A lone tyrosine, with its flat ring and polar hydroxyl, stands on a helix at the site studied here, alongside strands and loops of mixed charged and nonpolar character. The target is a thermonuclease family protein from Alphaproteobacteria, and the binder is a 65-residue minibinder.

Target sequence: MTRHLPFLALAACTPAPPAMAQAEPLADCRITDGDTIRCGDERIRLLGIDAPELPGHCRQGRDCVEGDPYASTETLRRAMQGRLTIARAGTDRYGRTLAVVYADGVNLSCAQIEAGQAEYVERWDNGGMVARDCPGVR

Starting binder sequence: QNKERRKRIEELAERMKKIYDRKIIDPAPMMIKIFEAVKNGIKLSPEEEEEYLEHLEKAAKMFGQ

Modelled complex:
């Protein structure tokens, strides 16, 4: 009578997380900056983050993200290596898709925050889709 | 007249165009402004030259690693 055989657990199917079940393939992407990409004709704003701006309009403690926009862009480019998927969360007034993008299952908004290349903005995180993947942002 | 800074801006802009194409990065609006100024032969103030050169050198360093 065999109970607790460890290699029987290898056959168990784990249900996909709800966010991954909603994610669709994404291809043909170009990077605009540390929080914006363009895939085909779709302009995508990464959900819940704000990356450094050019040409550096922030001075004297104003509410702009500080940092190097070129470093932020390169960090996103490196994080985007792999299979891309997208979970769309809305559209802004400029016609950009607001979304979480995953690279090999890694939330790119989280990757940018964790690399110090973008700041988390809670009011832009529709339904907490970013915070649930990297809860330390709160 | 600062011929040396203008020449450096032109050289870096040409290099950055190739880097953006190779890495599949869309240039940011400031970089597009720089590329257009070089392409159209627009005279730059000393402040503009310094600003453009700083952006170009940072981009070349970061993307050229």
């Amino acid at each position: 009578m065999t109970r607790h055989l460890p290699f029987l657990a290898l056959a168990a199917c784990t249900p996909a997380p709800p966010a991954m079940a909603q994610a669709e393939p994404l291809a043909d992407c170009r990077i605009t900056d540390g929080d914006t990409i363009r895939c085909g004709d779709e302009r995508i704003r990464l959900l819940g983050i704000d990356a450094p701006e050019l040409p550096g309009h922030c001075r004297q403690g104003r509410d702009c993200v500080e940092g190097d926009p070129y470093a932020s862009t390169e960090t996103l480019r490196r994080a985007m290596q792999g299979r891309l998927t997208i979970a769309r969360a809305g559209t802004d007034r400029y016609g950009r898709t607001l979304a979480v993008v995953y690279a090999d299952g890694v939330n790119l908004s989280c990757a940018q925050i964790e690399a110090g290349q973008a700041e988390y903005v809670e009011r832009w995180d529709n339904g907490g889709m970013v915070a649930r993947d990297c809860p330390g942002v709160r | 007249q600062n011929k040396e800074r203008r020449k450096r801006i032109e050289e870096l802009a040409e290099r950055m165009k190739k880097i953006y194409d190779r890495k599949i990065i869309d240039p940011a609006p400031m970089m597009i402004k720089i590329f257009e100024a070089v392409k159209n032969g627009i005279k730059l103030s000393p402040e503009e030259e310094e600003e453009y050169l700083e952006h170009l050198e940072k981009a070349a360093k970061m993307f050229g690693q």

Nothing was measured: every structure and every change in binding is a model's prediction. Each variant makes replacements in the baseline, the best binder so far.

## Variant 1

Q: The starting binder has no reliable placement on the target, so His55, in its third helix, has no defined contacts. Is glutamate in place of His55 predicted to be beneficial, detrimental or neutral?

A: Beneficial, and this becomes the baseline. Glu55 hydrogen-bonds to target Tyr70. A carboxylate is a good partner for a tyrosine hydroxyl, which may help locate the helix.

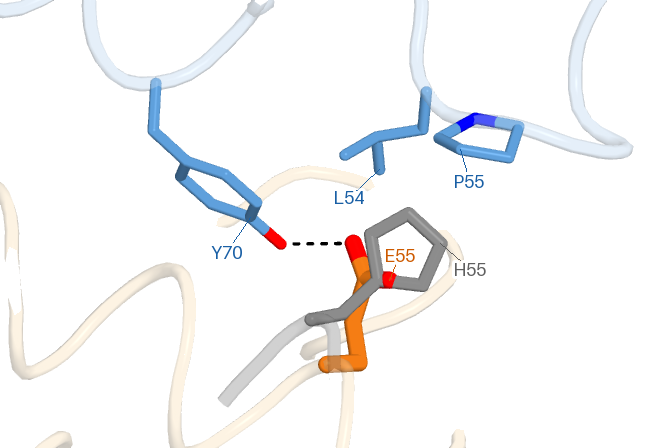
Glutamate (orange) in place of binder His55 (gray), with target Leu54, Pro55 and Tyr70 in blue. The close-ups each come from a single predicted structure, whose polar contacts are dashed; the text follows the consensus of the predictions, so the two can differ.

## Variant 2

Q: Binder Glu55 hydrogen-bonds to target Tyr70, and binder Ala59 rests against the same tyrosine. With lysine in place of Glu55 and glutamate in place of Ala59, which way would predicted binding move?

A: Sharply downward, so the baseline stays. The model cannot place this variant with confidence. Lysine cannot accept a hydrogen bond, and glutamate may crowd the ring; either could be responsible.

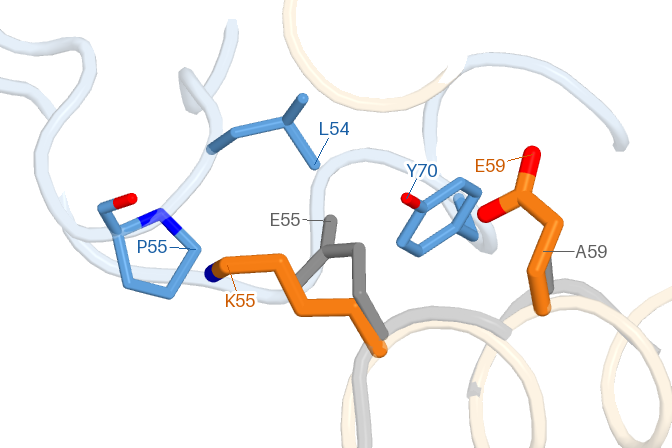
Lysine in place of Glu55 and glutamate in place of Ala59, overlaid on the earlier pose, with target Leu54, Pro55 and Tyr70.

## Variant 3

Q: Ala28, in a binder loop, touches target Leu54. Does aspartate in place of Ala28 strengthen predicted binding?

A: No, modelled binding gets far weaker, and alanine stays. No dependable pose emerges, probably because a charge is costly to bury against leucine.

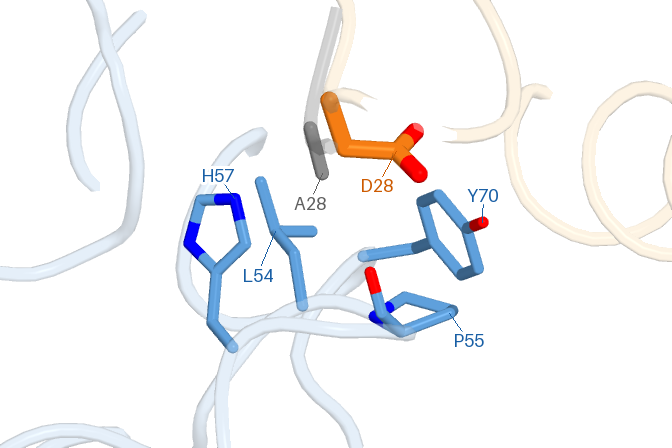
Aspartate in place of Ala28, with target Leu54, Pro55, His57 and Tyr70.

## Variant 4

Q: In the binder loop, Ile24 lies against target Arg30 and shares a backbone hydrogen bond with target Ile31, while Ile25 touches target Ile31, Thr73 and Arg77. Binder Glu55 bonds to target Tyr70. Which label fits methionine in place of Ile24, threonine in place of Ile25 and glutamine in place of Glu55: beneficial, detrimental or neutral?

A: Strongly detrimental in the prediction, and none is kept. The binder loses its defined position. Less nonpolar surface at 25 or the missing charge at 55 could explain it, but the replacements cannot be separated.

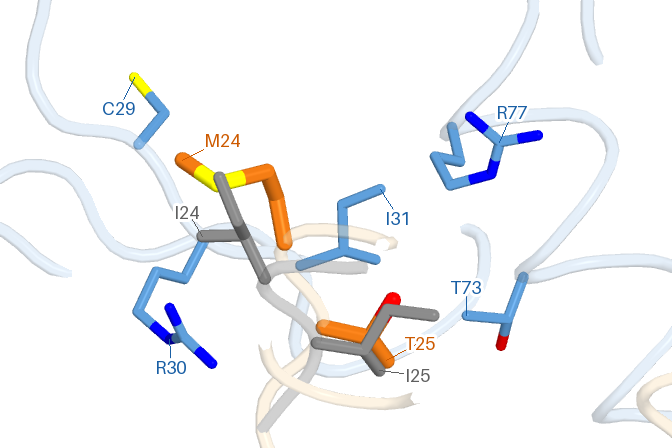
Threonine in place of Ile25 and methionine in place of Ile24, with target Cys29, Arg30, Ile31, Thr73 and Arg77.

## Variant 5

Q: Asp21, in the binder's first helix, has no lasting target contact, while Ile24 meets target Arg30 and Ile31. If the baseline acquires glutamate in place of Asp21 and threonine in place of Ile24, where would predicted binding go?

A: Upward, most likely, and both carry forward. Glu21 still has no steady partner, and Thr24 keeps isoleucine's packing and backbone bond, so the contacts do not explain the gain.

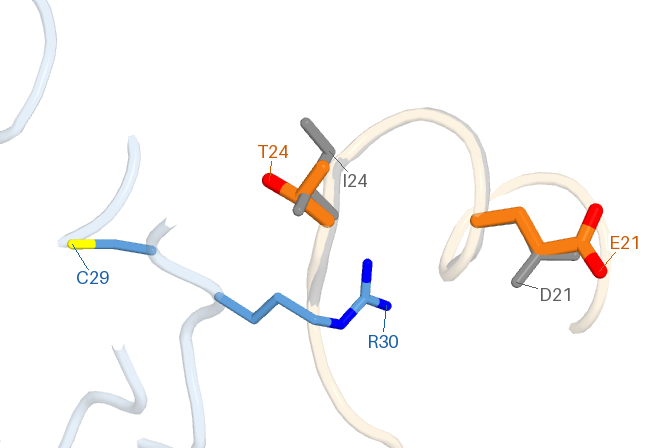
Threonine in place of Ile24 and glutamate in place of Asp21, with target Cys29 and Arg30.

## Variant 6

Q: Binder Thr24 contacts target Arg30 and Ile31, and binder Ala28 touches target Leu54. Do methionine in place of Thr24 and tyrosine in place of Ala28 strengthen predicted binding?

A: Yes, computed binding improves, and both join the baseline. Met24 keeps the same contacts, while Tyr28 reaches target Pro55 as well as Leu54. Binder Tyr20 gains a backbone hydrogen bond to target Arg30, and binder Pro29 meets target Gly56. In the third helix, Ala59 loses its packing against target Tyr70, and Met62 and Phe63 leave target Glu74. Broader loop contact may outweigh those losses, though neither replacement earns sole credit.

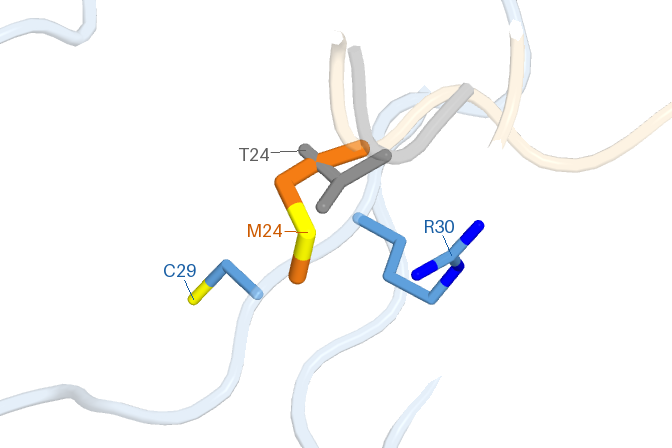
Methionine in place of Thr24, with target Cys29 and Arg30.

## Variant 7

Q: Binder Met24 leans on target Arg30 and pairs its backbone with target Ile31. Is glycine in place of Met24 beneficial, detrimental or neutral?

A: Highly detrimental, the model predicts, so methionine remains. No convincing pose survives. Glycine offers no side chain to pack against arginine, and its flexibility probably loosens the backbone pairing.

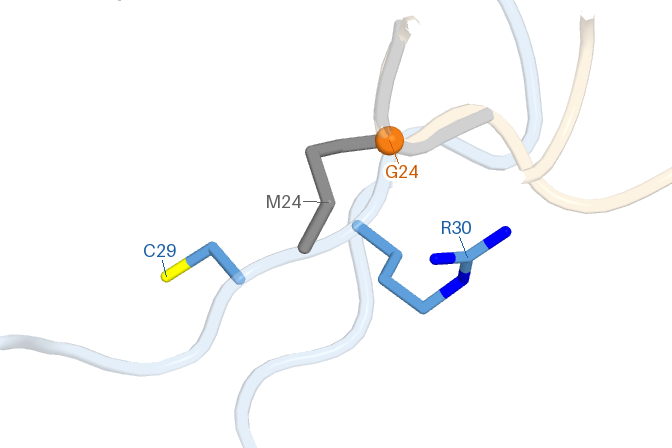
Glycine in place of Met24, with target Cys29 and Arg30.

## Variant 8

Q: Binder Met24 contacts target Arg30 and Ile31, and binder Tyr28 covers target Leu54 and Pro55. Given glutamate in place of Met24 and leucine in place of Tyr28, which direction would modelled binding take?

A: Steeply downward, leaving the baseline unchanged. The placement becomes uncertain, although glutamate might seem to suit arginine and leucine a nonpolar patch. Poor fit at either position is possible, but the cause is unresolved.

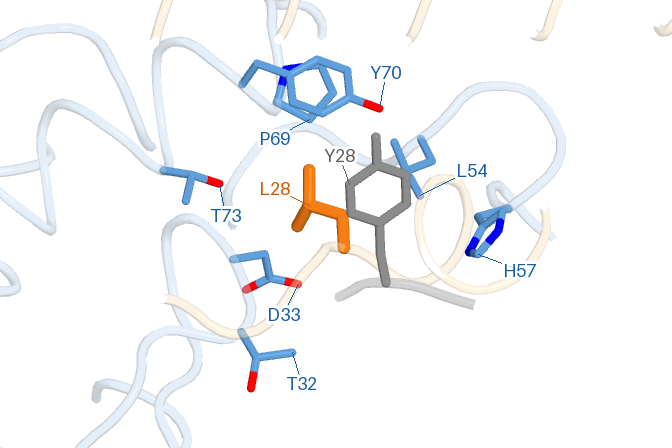
Leucine in place of Tyr28, with target Thr32, Asp33, Leu54, His57, Pro69, Tyr70 and Thr73.

## Variant 9

Q: Met30, in the binder's second helix, touches target Pro55. In its third helix, Glu50 has no steady contact and Met62 touches target Tyr70. Do phenylalanine in place of Met30, lysine in place of Glu50 and valine in place of Met62 strengthen predicted binding?

A: Yes, and all three are kept. Phe30 packs against target Pro55 and adds a backbone hydrogen bond with it, while Lys50 has no regular partner. Val62 touches target Tyr70 and Glu74, and binder Phe63 regains Glu74. The two helices may sit more snugly, but individual contributions are unknown.

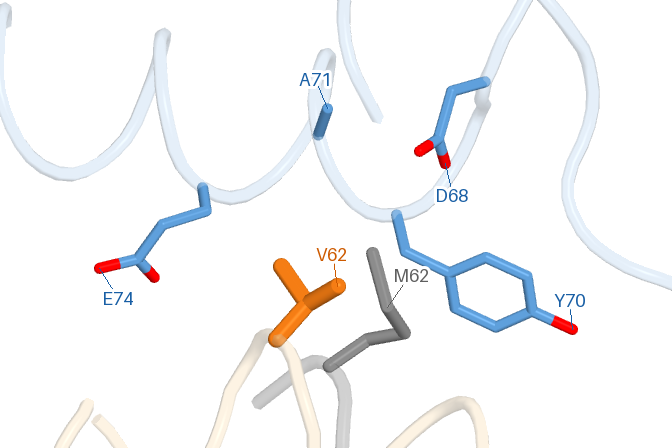
Valine in place of Met62, with target Asp68, Tyr70, Ala71 and Glu74.

## Variant 10

Q: Lys58, in the binder's third helix, lies against target Tyr70. Would you call phenylalanine in place of Lys58 beneficial, detrimental or neutral?

A: Detrimental by a large predicted margin, so lysine stays. Phe58 still touches the tyrosine, but binder Glu55 stops packing against it, and binder Val62 and Phe63 lose target Glu74. A rigid ring may displace the helix where flexible lysine fits.

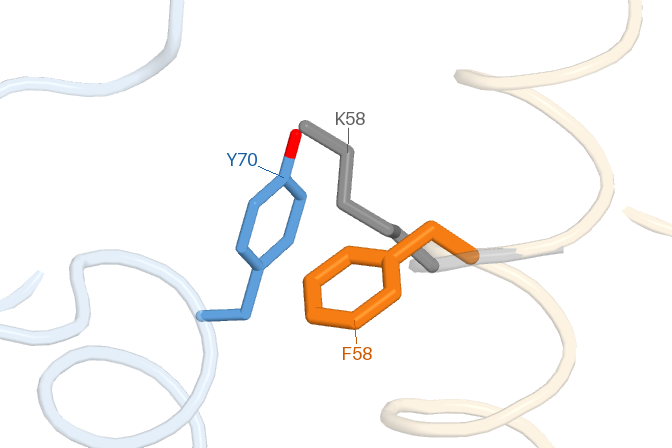
Phenylalanine in place of Lys58, with target Tyr70.

## Variant 11

Q: Binder Phe30 has packing and a backbone bond with target Pro55, while binder Glu55 touches and hydrogen-bonds to target Tyr70. With alanine in place of Phe30 and leucine in place of Glu55, which way would computed binding move?

A: Far downward, and neither is kept. Ala30 and Leu55 both touch target Pro55, but both hydrogen bonds disappear. Binder Tyr28 now touches and bonds to target Tyr70, while binder Pro29 and Val62 lose target Gly56 and Glu74, respectively. The new contacts apparently cannot offset the combined losses.

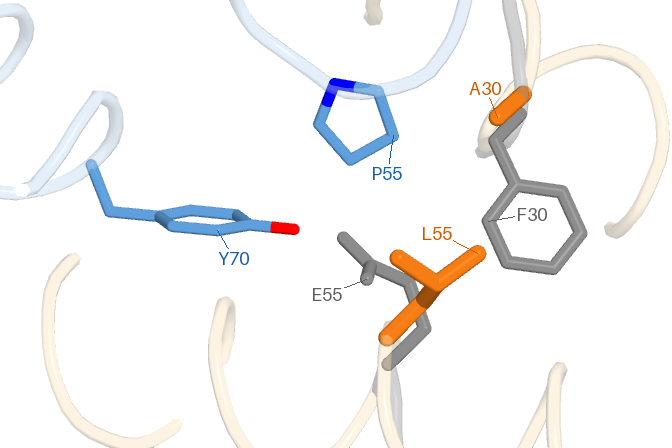
Leucine in place of Glu55 and alanine in place of Phe30, with target Pro55 and Tyr70.

## Variant 12

Q: Binder Glu55 touches and bonds to target Tyr70, which binder Ala59 only grazes. The binder's terminal Gln65 brushes target Arg78. Do aspartate in place of Glu55, valine in place of Ala59 and arginine in place of Gln65 strengthen predicted binding?

A: No, it is expected to be much weaker, and the baseline holds. There is no trustworthy pose. Aspartate may be too short, valine too bulky, or arginine repelled by target Arg78.

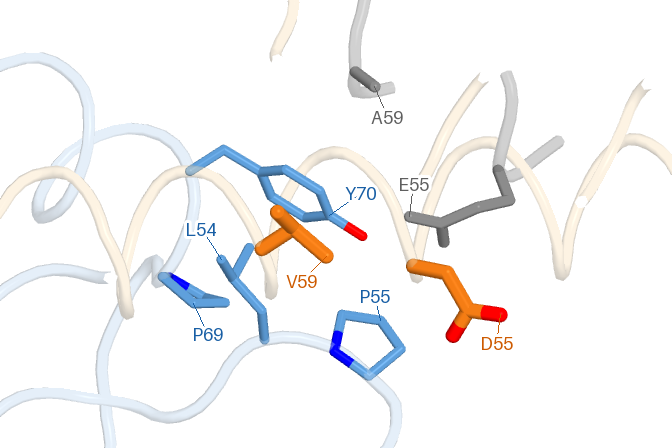
Aspartate in place of Glu55 and valine in place of Ala59, overlaid on the earlier pose, with target Leu54, Pro55, Pro69 and Tyr70.

## Variant 13

Q: Lys23, in the binder's first helix, forms a salt bridge with target Glu74 and lies against the like-charged target Arg77. Is methionine in place of Lys23 beneficial, detrimental or neutral?

A: Detrimental in the model, so lysine remains. Met23 keeps the Arg77 packing but loses both charge interactions. The salt bridge seems to be worth more than the repulsion costs.

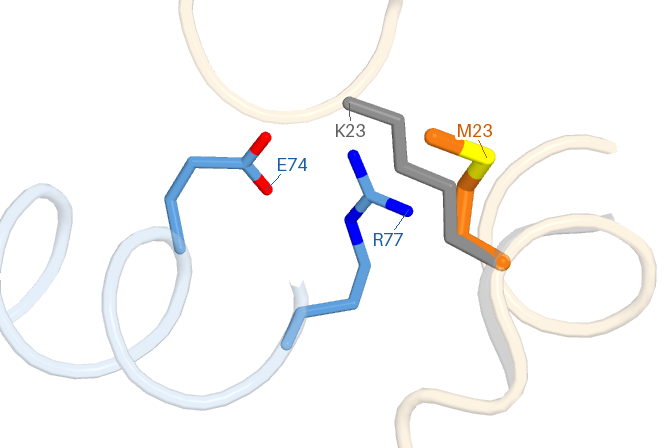
Methionine in place of Lys23, with target Glu74 and Arg77.

## Variant 14

Q: Binder Tyr28 now touches target Leu54, Pro55 and His57. If the baseline takes serine in place of Tyr28, where would predicted binding go?

A: Upward, most likely, and serine is adopted. Ser28 touches only target Leu54. Binder Tyr20 and Phe30 lose their backbone bonds to the target, and binder Pro29 leaves target Gly56. However, binder Ile25 gains packing with target Thr73, and binder Glu55 with target Pro55. A small, uncharged residue may let these other parts settle closer.

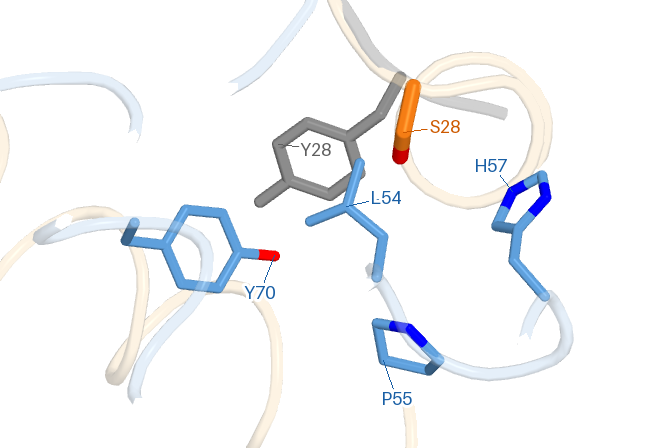
Serine in place of Tyr28, with target Leu54, Pro55, His57 and Tyr70.

## Variant 15

Q: Binder Glu55 rests against target Pro55 and Tyr70, hydrogen-bonding to the latter. Does arginine in place of Glu55 strengthen predicted binding?

A: No, modelled binding falls greatly, and glutamate stays. The binder no longer docks reliably. Arginine is larger, oppositely charged and a hydrogen-bond donor, which suggests that this spot suits an acidic acceptor.

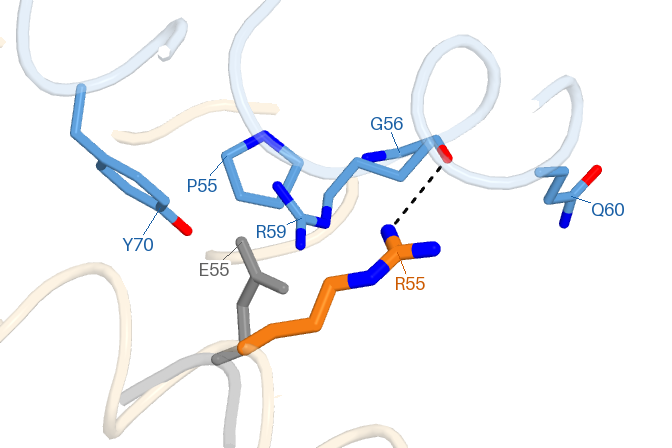
Arginine in place of Glu55, with target Pro55, Gly56, Arg59, Gln60 and Tyr70.

## Variant 16

Q: Binder Glu55 contacts target Pro55 and Tyr70, while Phe63, on the same binder helix, spans target Tyr70, Thr73 and Glu74. Taken together, are valine in place of Glu55 and arginine in place of Phe63 beneficial, detrimental or neutral?

A: Severely detrimental by prediction, and both are dropped. No clear pose is found. Valine's side chain cannot hydrogen-bond, and arginine may pack less well than a ring, so either or both could matter.

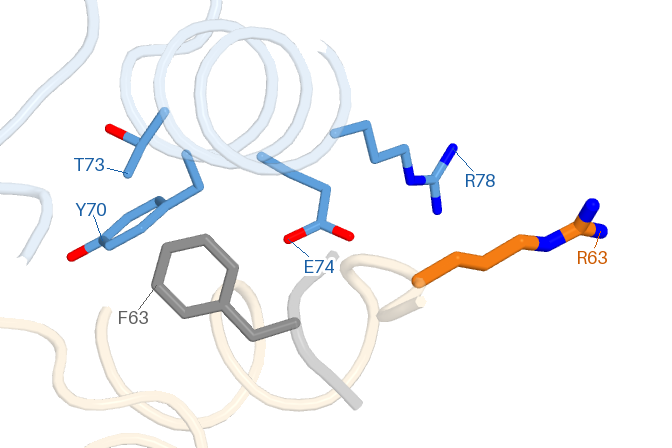
Arginine in place of Phe63, overlaid on the earlier pose, with target Tyr70, Thr73, Glu74 and Arg78.

## What the predictions favor

The best design is variant 14, predicted to bind far better than the start, with a confidently modelled interface.

Final binder sequence: QNKERRKRIEELAERMKKIYERKMIDPSPFMIKIFEAVKNGIKLSPEEEKEYLEELEKAAKVFGQ

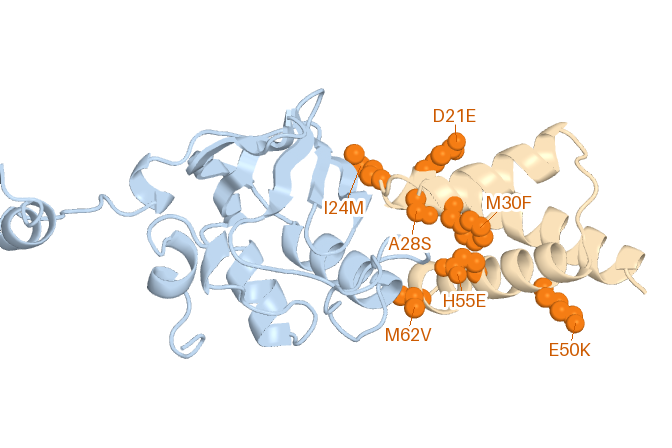
The whole final complex, with the target pale blue, the binder pale orange and side chains that differ from the start as orange spheres.

The predictions favor a binder helix that surrounds target Tyr70. Glu55 supplies the hydrogen bond, flexible Lys58 and small Ala59 lie against the tyrosine, and nonpolar Val62 and Phe63 extend the packing to target Glu74. Every variant that gives up Glu55 fares far worse, although only arginine is tested alone.

They also favor a binder loop paired with the target's strand. Position 24 needs a side chain against target Arg30, with isoleucine, threonine and methionine all accommodated. Nonpolar Ile25 meets target Thr73 and Arg77. Asp26, never varied, forms salt bridges with target Arg30 and Arg38 and, like Met24, bonds to the backbone of target Ile31. Positive Lys23 suits target Glu74, and small, uncharged Ser28 is preferred beside target Leu54, though tyrosine also fits.

The replacements to avoid, on these predictions, are glycine at binder position 24, aspartate at 28, phenylalanine at 58, a positive charge at 55 and loss of the positive charge at 23.